A phenylalanine, flanked by aliphatic side chains and charged residues, marks this site on a putative odorant-binding protein from assassin bugs (Reduviidae).

Target sequence: MKGFTTVCVFTIAITVSLAIDEAAKKKAINTFNKCKEQHPITDAELEQIKKHEGLPSSQNAKCLAKCMLTEGNILKDGKYKTDIAIAFTETLHSDNAEEAEKARQVVEHCASTVGTDVGSDACEYAYKMAQCGYSKAKEIGLEKPEWE

Starting minibinder, 90 residues: SKRKAKQPLILKAIFLIDAIKEYKAAVKQAKEEGMTEEDAKAFSIARAIILKEAGKLISELYEYEKKYGKSEEDEDLRELTADVISLVLN

Folding the sequences together gives this model.
């Protein structure tokens, strides 16, 4: 990696200069790549996620989802932070107010149904939230799932 | 609306937390590998940007609470902003 310091300054300047919706999209992509490096999934599992067919049930896939929520500050101190999750999901759908409202409803539904206490197995909690999110989004016709 | 005013502040705080952590990690690595004068100048620029944006966030939180009142439902936003301040000062 050449120019480590230059890359650091450039990354910081880009992050603080972006419109909020572009910054949120970039964080989602970068976080997914970081979490995938830490919790490797198979090409078949990656394709399942890309096709919006739900989160795979492997331990790596579950812990990838947990990593995403932790990096987003959505999981902290054993709690699911519903307002932070809503901020991300509404911002990621900022180009369509109807889809943003549906995305908010999915988060609120799943926080109520799964609960906000993470418990002792955060990867399993993240899997339950992802399963709820996929199921509810399909039920109400949300075209873009809240994570990607 | 209150929710739509709050959401950008939440995300800005999170992006700043990320940026400050990345900055600190980069400074630590550069010190371990031998900090050049060019590195120090670049890090000074990055620190100035971070401080400016942290100040803006603090001001925006003040204006938000002035407009909508201080409430328990905004504790997450206050905690994120406190995390930004803590990271800047340490």
């Amino acid at each position: 990696m050449k120019g480590f310091t230059t890359v650091c300054v450039f990354t910081i300047a880009i992050t603080v200069s972006l419109a909020i919706d572009e910054a949120a999209k970039k964080k989602a992509i970068n976080t997914f790549n970081k979490c995938k490096e830490q919790h490797p999934i198979t090409d078949a599992e990656l394709e399942q996620i890309k096709k919006h067919e739900g989160l795979p049930s492997s331990q790596n896939a579950k812990c990838l989802a947990k990593c995403m929520l932790t990096e987003g500050n959505i999981l902290k101190d054993g709690k699911y932070k519903t307002d932070i999750a809503i901020a991300f999901t509404e911002t990621l759908h900022s180009d369509n107010a109807e889809e943003a409202e549906k995305a908010r409803q999915v988060v609120e539904h799943c926080a109520s149904t799964v609960g906000t206490d993470v418990g002792s197995d955060a990867c399993e909690y993240a899997y339950k939230m992802a399963q709820c999110g996929y199921s509810k989004a399909k039920e109400i016709g949300l075209e873009k799932p809240e994570w990607e | 609306s209150k929710r739509k005013a709050k959401q950008p502040l939440i995300l800005k705080a999170i992006f700043l937390i990320d940026a400050i952590k990345e900055y600190k990690a980069a400074v630590k690595q550069a010190k371990e590998e031998g900090m050049t004068e060019e590195d120090a100048k670049a890090f000074s620029i990055a620190r100035a940007i971070i401080l400016k944006e942290a100040g803006k966030l603090i001001s925006e939180l003040y204006e938000y609470e002035k407009k909508y009142g201080k409430s328990e439902e905004d504790e997450d936003l206050r905690e994120l902003t406190a995390d930004v301040i803590s990271l800047v000062l340490n």

The binder's first helix lies across that residue, target Phe88, its second meets the target's N-terminal helix, and its third sits by target Lys81. All structures are modelled, and every verdict on binding is predicted from them rather than measured. Substitutions are always in the binder, made on the best design so far, the incumbent.

## Trial 1

Predicted binding with arginine 3 to glutamate, lysine 6 to glycine and glutamine 7 to tryptophan worsens. Salt bridges to target Glu90 and Asp83 disappear, and Trp7 adds contact with target Ile86 but loses the hydrogen bond to Glu90. The lost charge pairing plausibly outweighs the added packing.

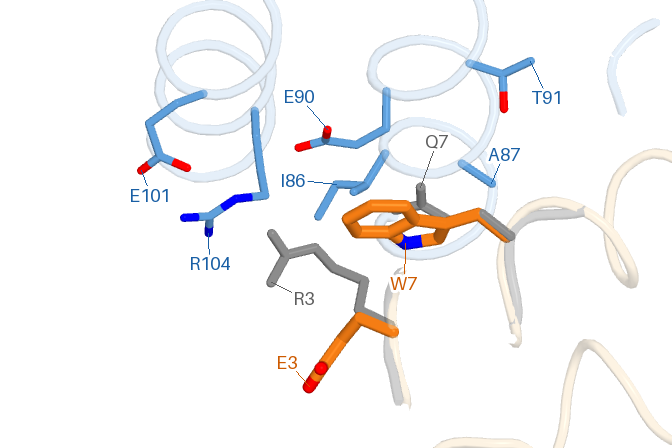
Glutamine 7 to tryptophan and arginine 3 to glutamate near target Glu90 and Arg104, with old side chains gray, new ones orange and target residues blue. The close-ups each come from a single predicted structure, whose polar contacts are dashed; the text follows the consensus of the predictions, so the two can differ.

## Trial 2

With aspartate 18 to asparagine, tyrosine 23 to tryptophan and glutamine 29 to arginine, predicted engagement fades sharply. No reliable complex emerges. Neutralizing Asp18 removes the charge that pairs with target Lys27, but the substitutions facing target Ile12 and Phe4 may also contribute.

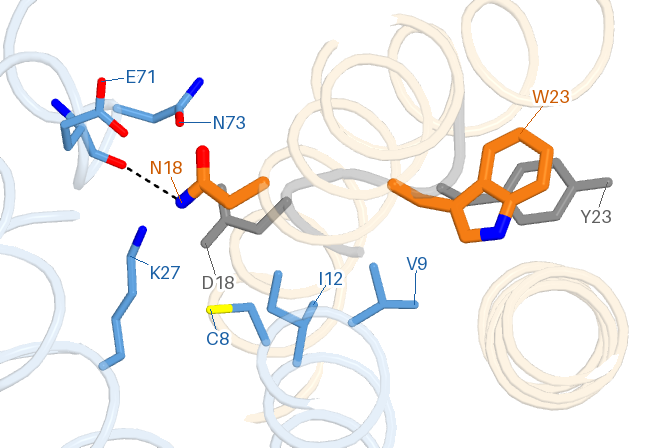
Aspartate 18 to asparagine and tyrosine 23 to tryptophan, with target Lys27 and Ile12.

## Trial 3

Lysine 12 to arginine and aspartate 76 to glutamine: predicted binding is up against the incumbent, and both carry forward. Arg12 rests against target Ile20, which lysine only grazes. Gln76 removes a negative charge beside target Asp83 and hydrogen-bonds to the backbone there and at Ile84, while binder Glu79 takes over the salt bridge to target Lys81. Either better packing or relieved repulsion could account for the gain.

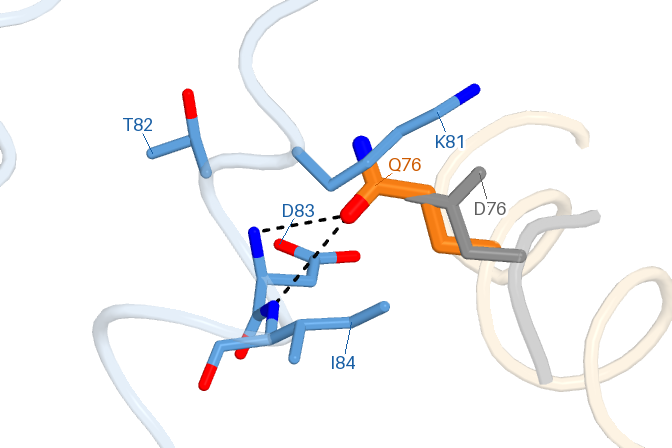
Aspartate 76 to glutamine beside target Lys81, Asp83 and Ile84.

## Trial 4

The variant with isoleucine 14 to tryptophan and glutamate 79 to glutamine is one to drop, predicted to bind far worse. Its placement is uncertain. An indole may not fit where Ile14 meets target Lys27, Asn73 and Phe88, and glutamine cannot keep the salt bridge to target Lys81.

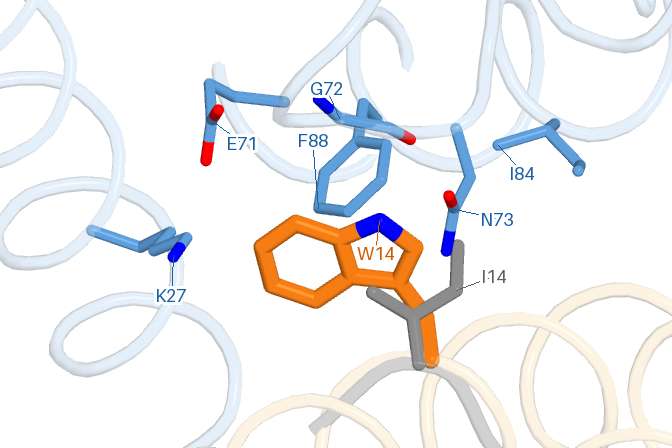
Isoleucine 14 to tryptophan among target Lys27, Asn73 and Phe88.

## Trial 5

With glycine 34 to alanine, glutamine 76 to methionine and leucine 80 to phenylalanine, the modelled variant seems to bind less strongly than the incumbent. Met76 forfeits the hydrogen bonds to the target backbone, a plausible cost, although Phe80 adds contact with target Asn73. Loop position 34 makes no lasting contact either way.

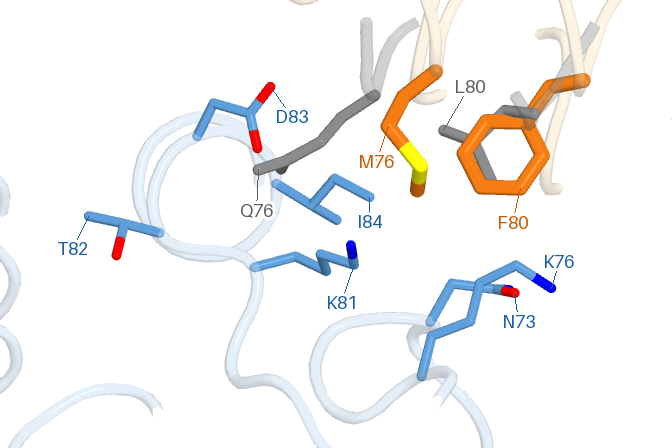
Glutamine 76 to methionine and leucine 80 to phenylalanine near target Asn73, Lys81 and Ile84.

## Trial 6

According to the prediction, glutamine 7 to asparagine makes the binder better at holding the target, and it is kept. The shorter amide gives up packing against target Glu90 but retains that hydrogen bond and its contact with target Ala87. Binder Lys6 now also presses against target Asp83, suggesting a closer local fit.

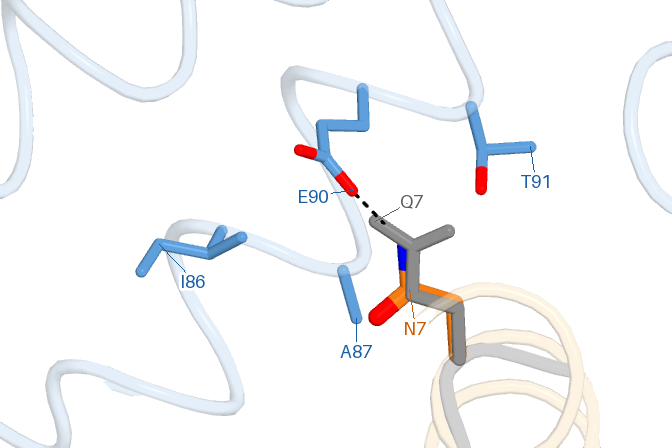
Glutamine 7 to asparagine beside target Ala87 and Glu90.

## Trial 7

Predicted binding with asparagine 7 to isoleucine holds about level, so Asn7 stays. Isoleucine trades the hydrogen bond to target Glu90 for packing, and binder Lys4 gains a salt bridge to that glutamate. The hydrogen bond therefore appears replaceable.

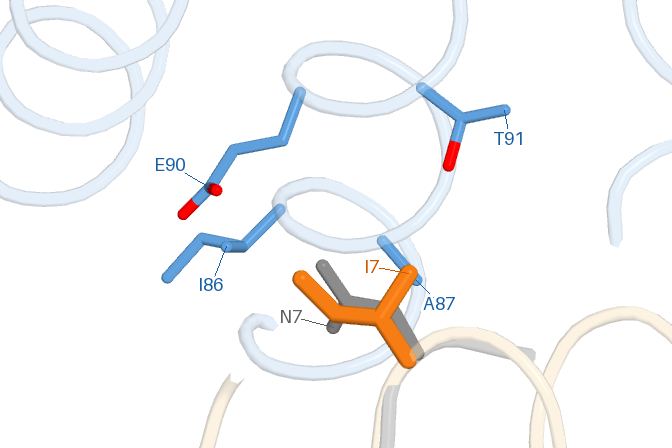
Asparagine 7 to isoleucine beside target Ala87 and Glu90.

## Trial 8

With arginine 3 to valine, engagement with the target is expected to fade. Valine scarcely reaches target Glu90, arginine's salt-bridge partner. This single substitution suggests that the long cationic side chain is worth having, despite the like charge of target Arg104 nearby.

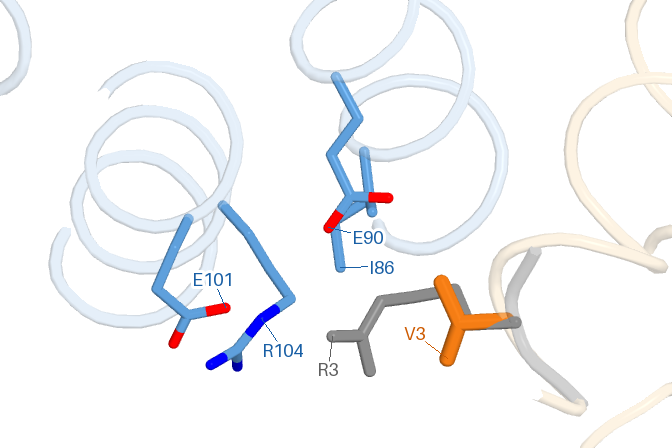
Arginine 3 to valine near target Glu90 and Arg104.

## Trial 9

Arginine 3 to tryptophan, isoleucine 10 to tryptophan and alanine 42 to valine: computed binding is far down against the incumbent. Without a dependable complex, the cause is unclear. The lost charge pair with target Glu90 and crowding where Ile10 meets target Ile84 and Ala87 are both candidates.

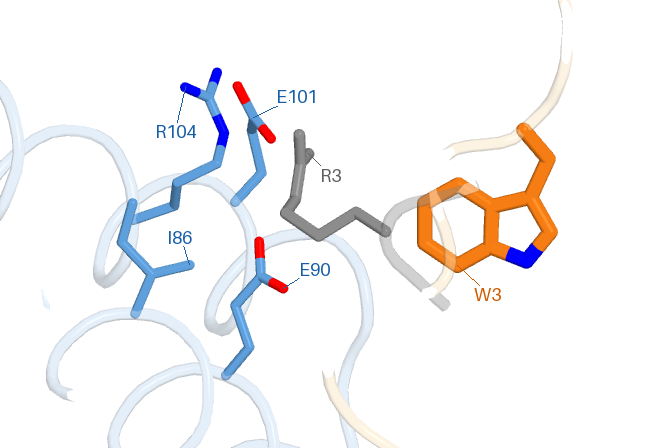
Arginine 3 to tryptophan, overlaid on the incumbent's pose, near target Glu90 and Arg104.

## Trial 10

The glutamate 79 to phenylalanine variant is a drop, with much weaker predicted binding. It finds no convincing position on the target. The ring cannot replace the salt bridge to target Lys81, but the starting design docks without that particular pair, so hydrophobic bulk at a polar spot may also matter.

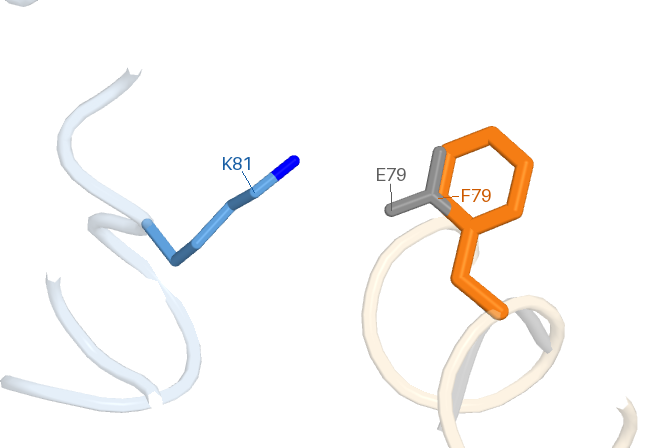
Glutamate 79 to phenylalanine, overlaid on the incumbent's pose, beside target Lys81.

## Trial 11

The modelled glutamine 29 to lysine variant seems to bind about as strongly as the incumbent, which stays. Both side chains lie against target Phe4, probably through their methylene groups, which would make the polar tip less important.

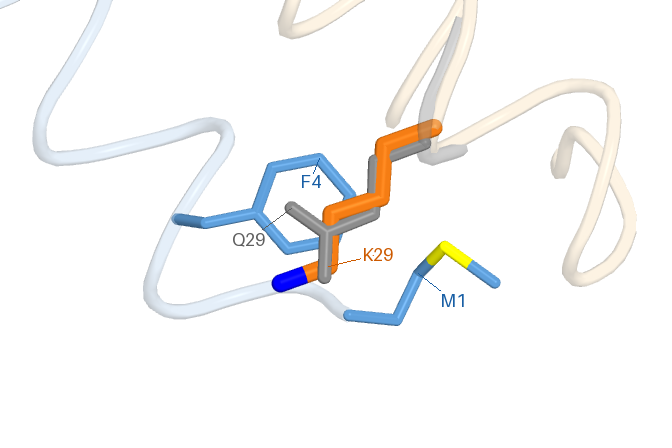
Glutamine 29 to lysine near target Met1 and Phe4.

## Trial 12

According to the prediction, arginine 3 to tyrosine, asparagine 7 to leucine and leucine 11 to aspartate make the binder far worse at holding the target. No trustworthy arrangement results. Leu11 normally sits among target Ile20, Ala87, Phe88 and Thr91, where burying a carboxylate should be costly, though Arg3's salt bridge is also sacrificed.

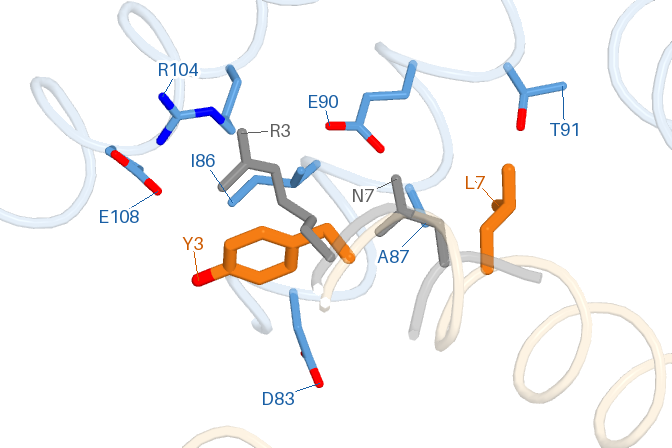
Arginine 3 to tyrosine and asparagine 7 to leucine near target Ala87, Glu90 and Arg104.

## Trial 13

Predicted binding with arginine 3 to lysine, phenylalanine 15 to leucine and glutamate 79 to tyrosine worsens greatly. The variant cannot be placed with confidence. An aromatic at position 79 echoes trial 10, and leucine may also underfill Phe15's seat on target Ile20, Ala23, Ala24 and Lys27.

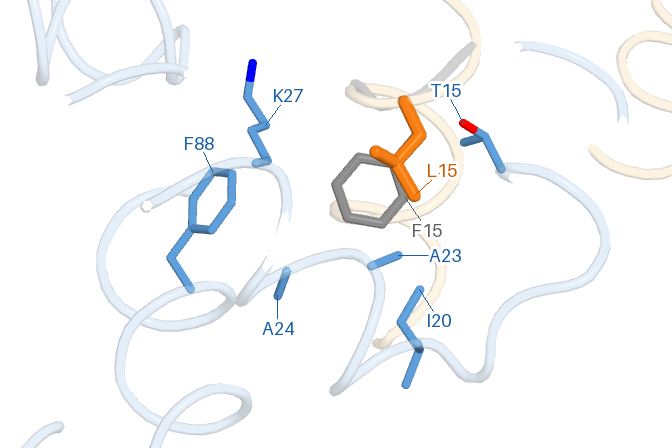
Phenylalanine 15 to leucine, overlaid on the incumbent's pose, against target Ile20, Ala23, Ala24 and Lys27.

## Trial 14

With leucine 11 to methionine, aspartate 39 to threonine and leucine 80 to tryptophan, computed engagement fades steeply. The binder shifts, and the three positions respectively lose contact with target Thr91, a hydrogen bond to target Thr5 and contact with target Asn73. No one substitution can be singled out.

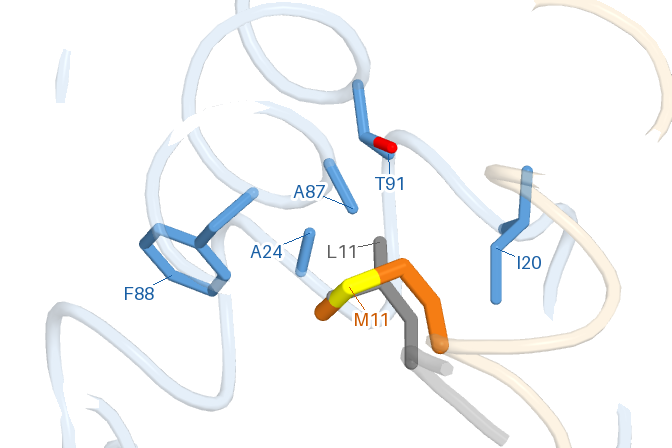
Leucine 11 to methionine among target Ile20, Ala87, Phe88 and Thr91.

## Trial 15

Isoleucine 10 to asparagine, isoleucine 14 to tyrosine and alanine 42 to leucine: predicted binding is far below the incumbent's. The geometry is unresolved. The two isoleucines normally cover target Ile84, Ala87 and Phe88, a nonpolar surface that an amide and a larger ring may suit poorly.

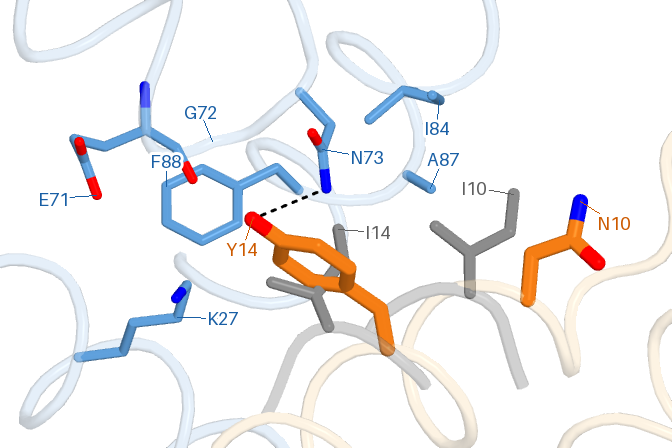
Isoleucine 14 to tyrosine and isoleucine 10 to asparagine near target Ile84, Ala87 and Phe88.

## Trial 16

The variant with proline 8 to threonine, glutamate 22 to leucine and alanine 42 to glycine is a keeper, predicted to bind better. Leu22 settles against target Cys8 and Thr11, which glutamate only brushes, and binder Phe15, Ala19 and Ala30 gain contacts along the same largely nonpolar helix. Positions 8 and 42 remain marginal contacts. Leucine offers the most direct explanation, but removing proline could also steady the binder's first helix.

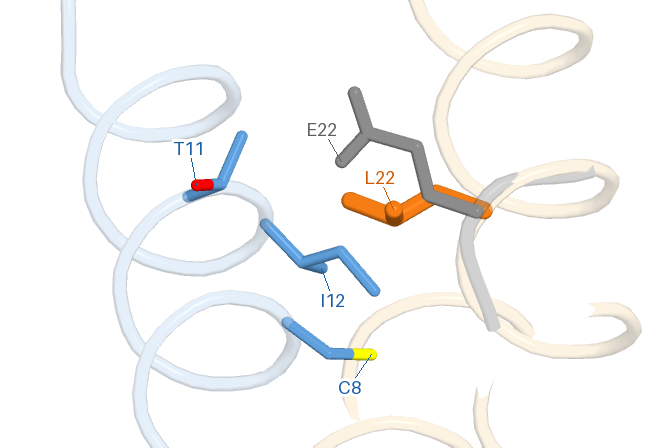
Glutamate 22 to leucine beside target Cys8, Thr11 and Ile12.

## What the target wants

The best design, from trial 16, also carries the substitutions of trials 3 and 6 and is predicted to bind far better than the start.

Final sequence: SKRKAKNTLILRAIFLIDAIKLYKAAVKQAKEEGMTEEDAKGFSIARAIILKEAGKLISELYEYEKKYGKSEEDEQLRELTADVISLVLN

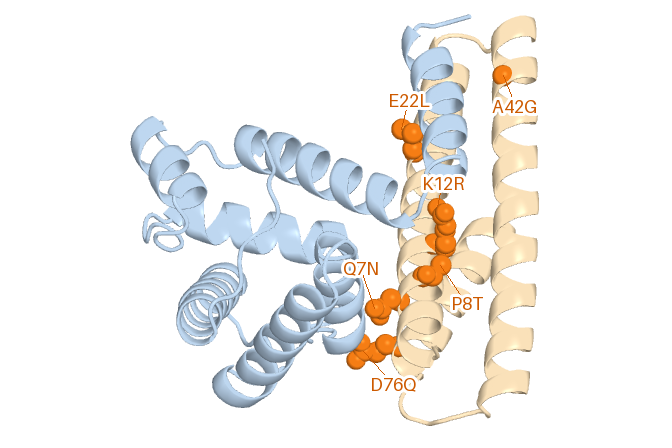
The final complex, with the target pale blue, the binder pale orange and side chains that differ from the start as orange spheres.

The predictions favor a hydrophobic center of binder Ile10, Leu11, Ile14 and Phe15 over target Ile20, Ile84, Ala87 and Phe88, extended by binder Leu22 along the target's N-terminal helix. Around it they favor complementary charges: binder Arg3 with target Glu90 and binder Glu79 with target Lys81, each tested alone, and less directly binder Lys6 and Asp18 with target Asp83 and Lys27. Neutral, hydrogen-bonding Gln76 and long Arg12 are favored together on the binder. Its position 7 accepts asparagine or isoleucine, and position 29 glutamine or lysine.

They disfavor an aromatic at binder position 79 and loss of the positive charge at position 3. Large rings or polar groups at positions 10, 11 and 14 also fare badly wherever tried, although that evidence comes entirely from combined substitutions.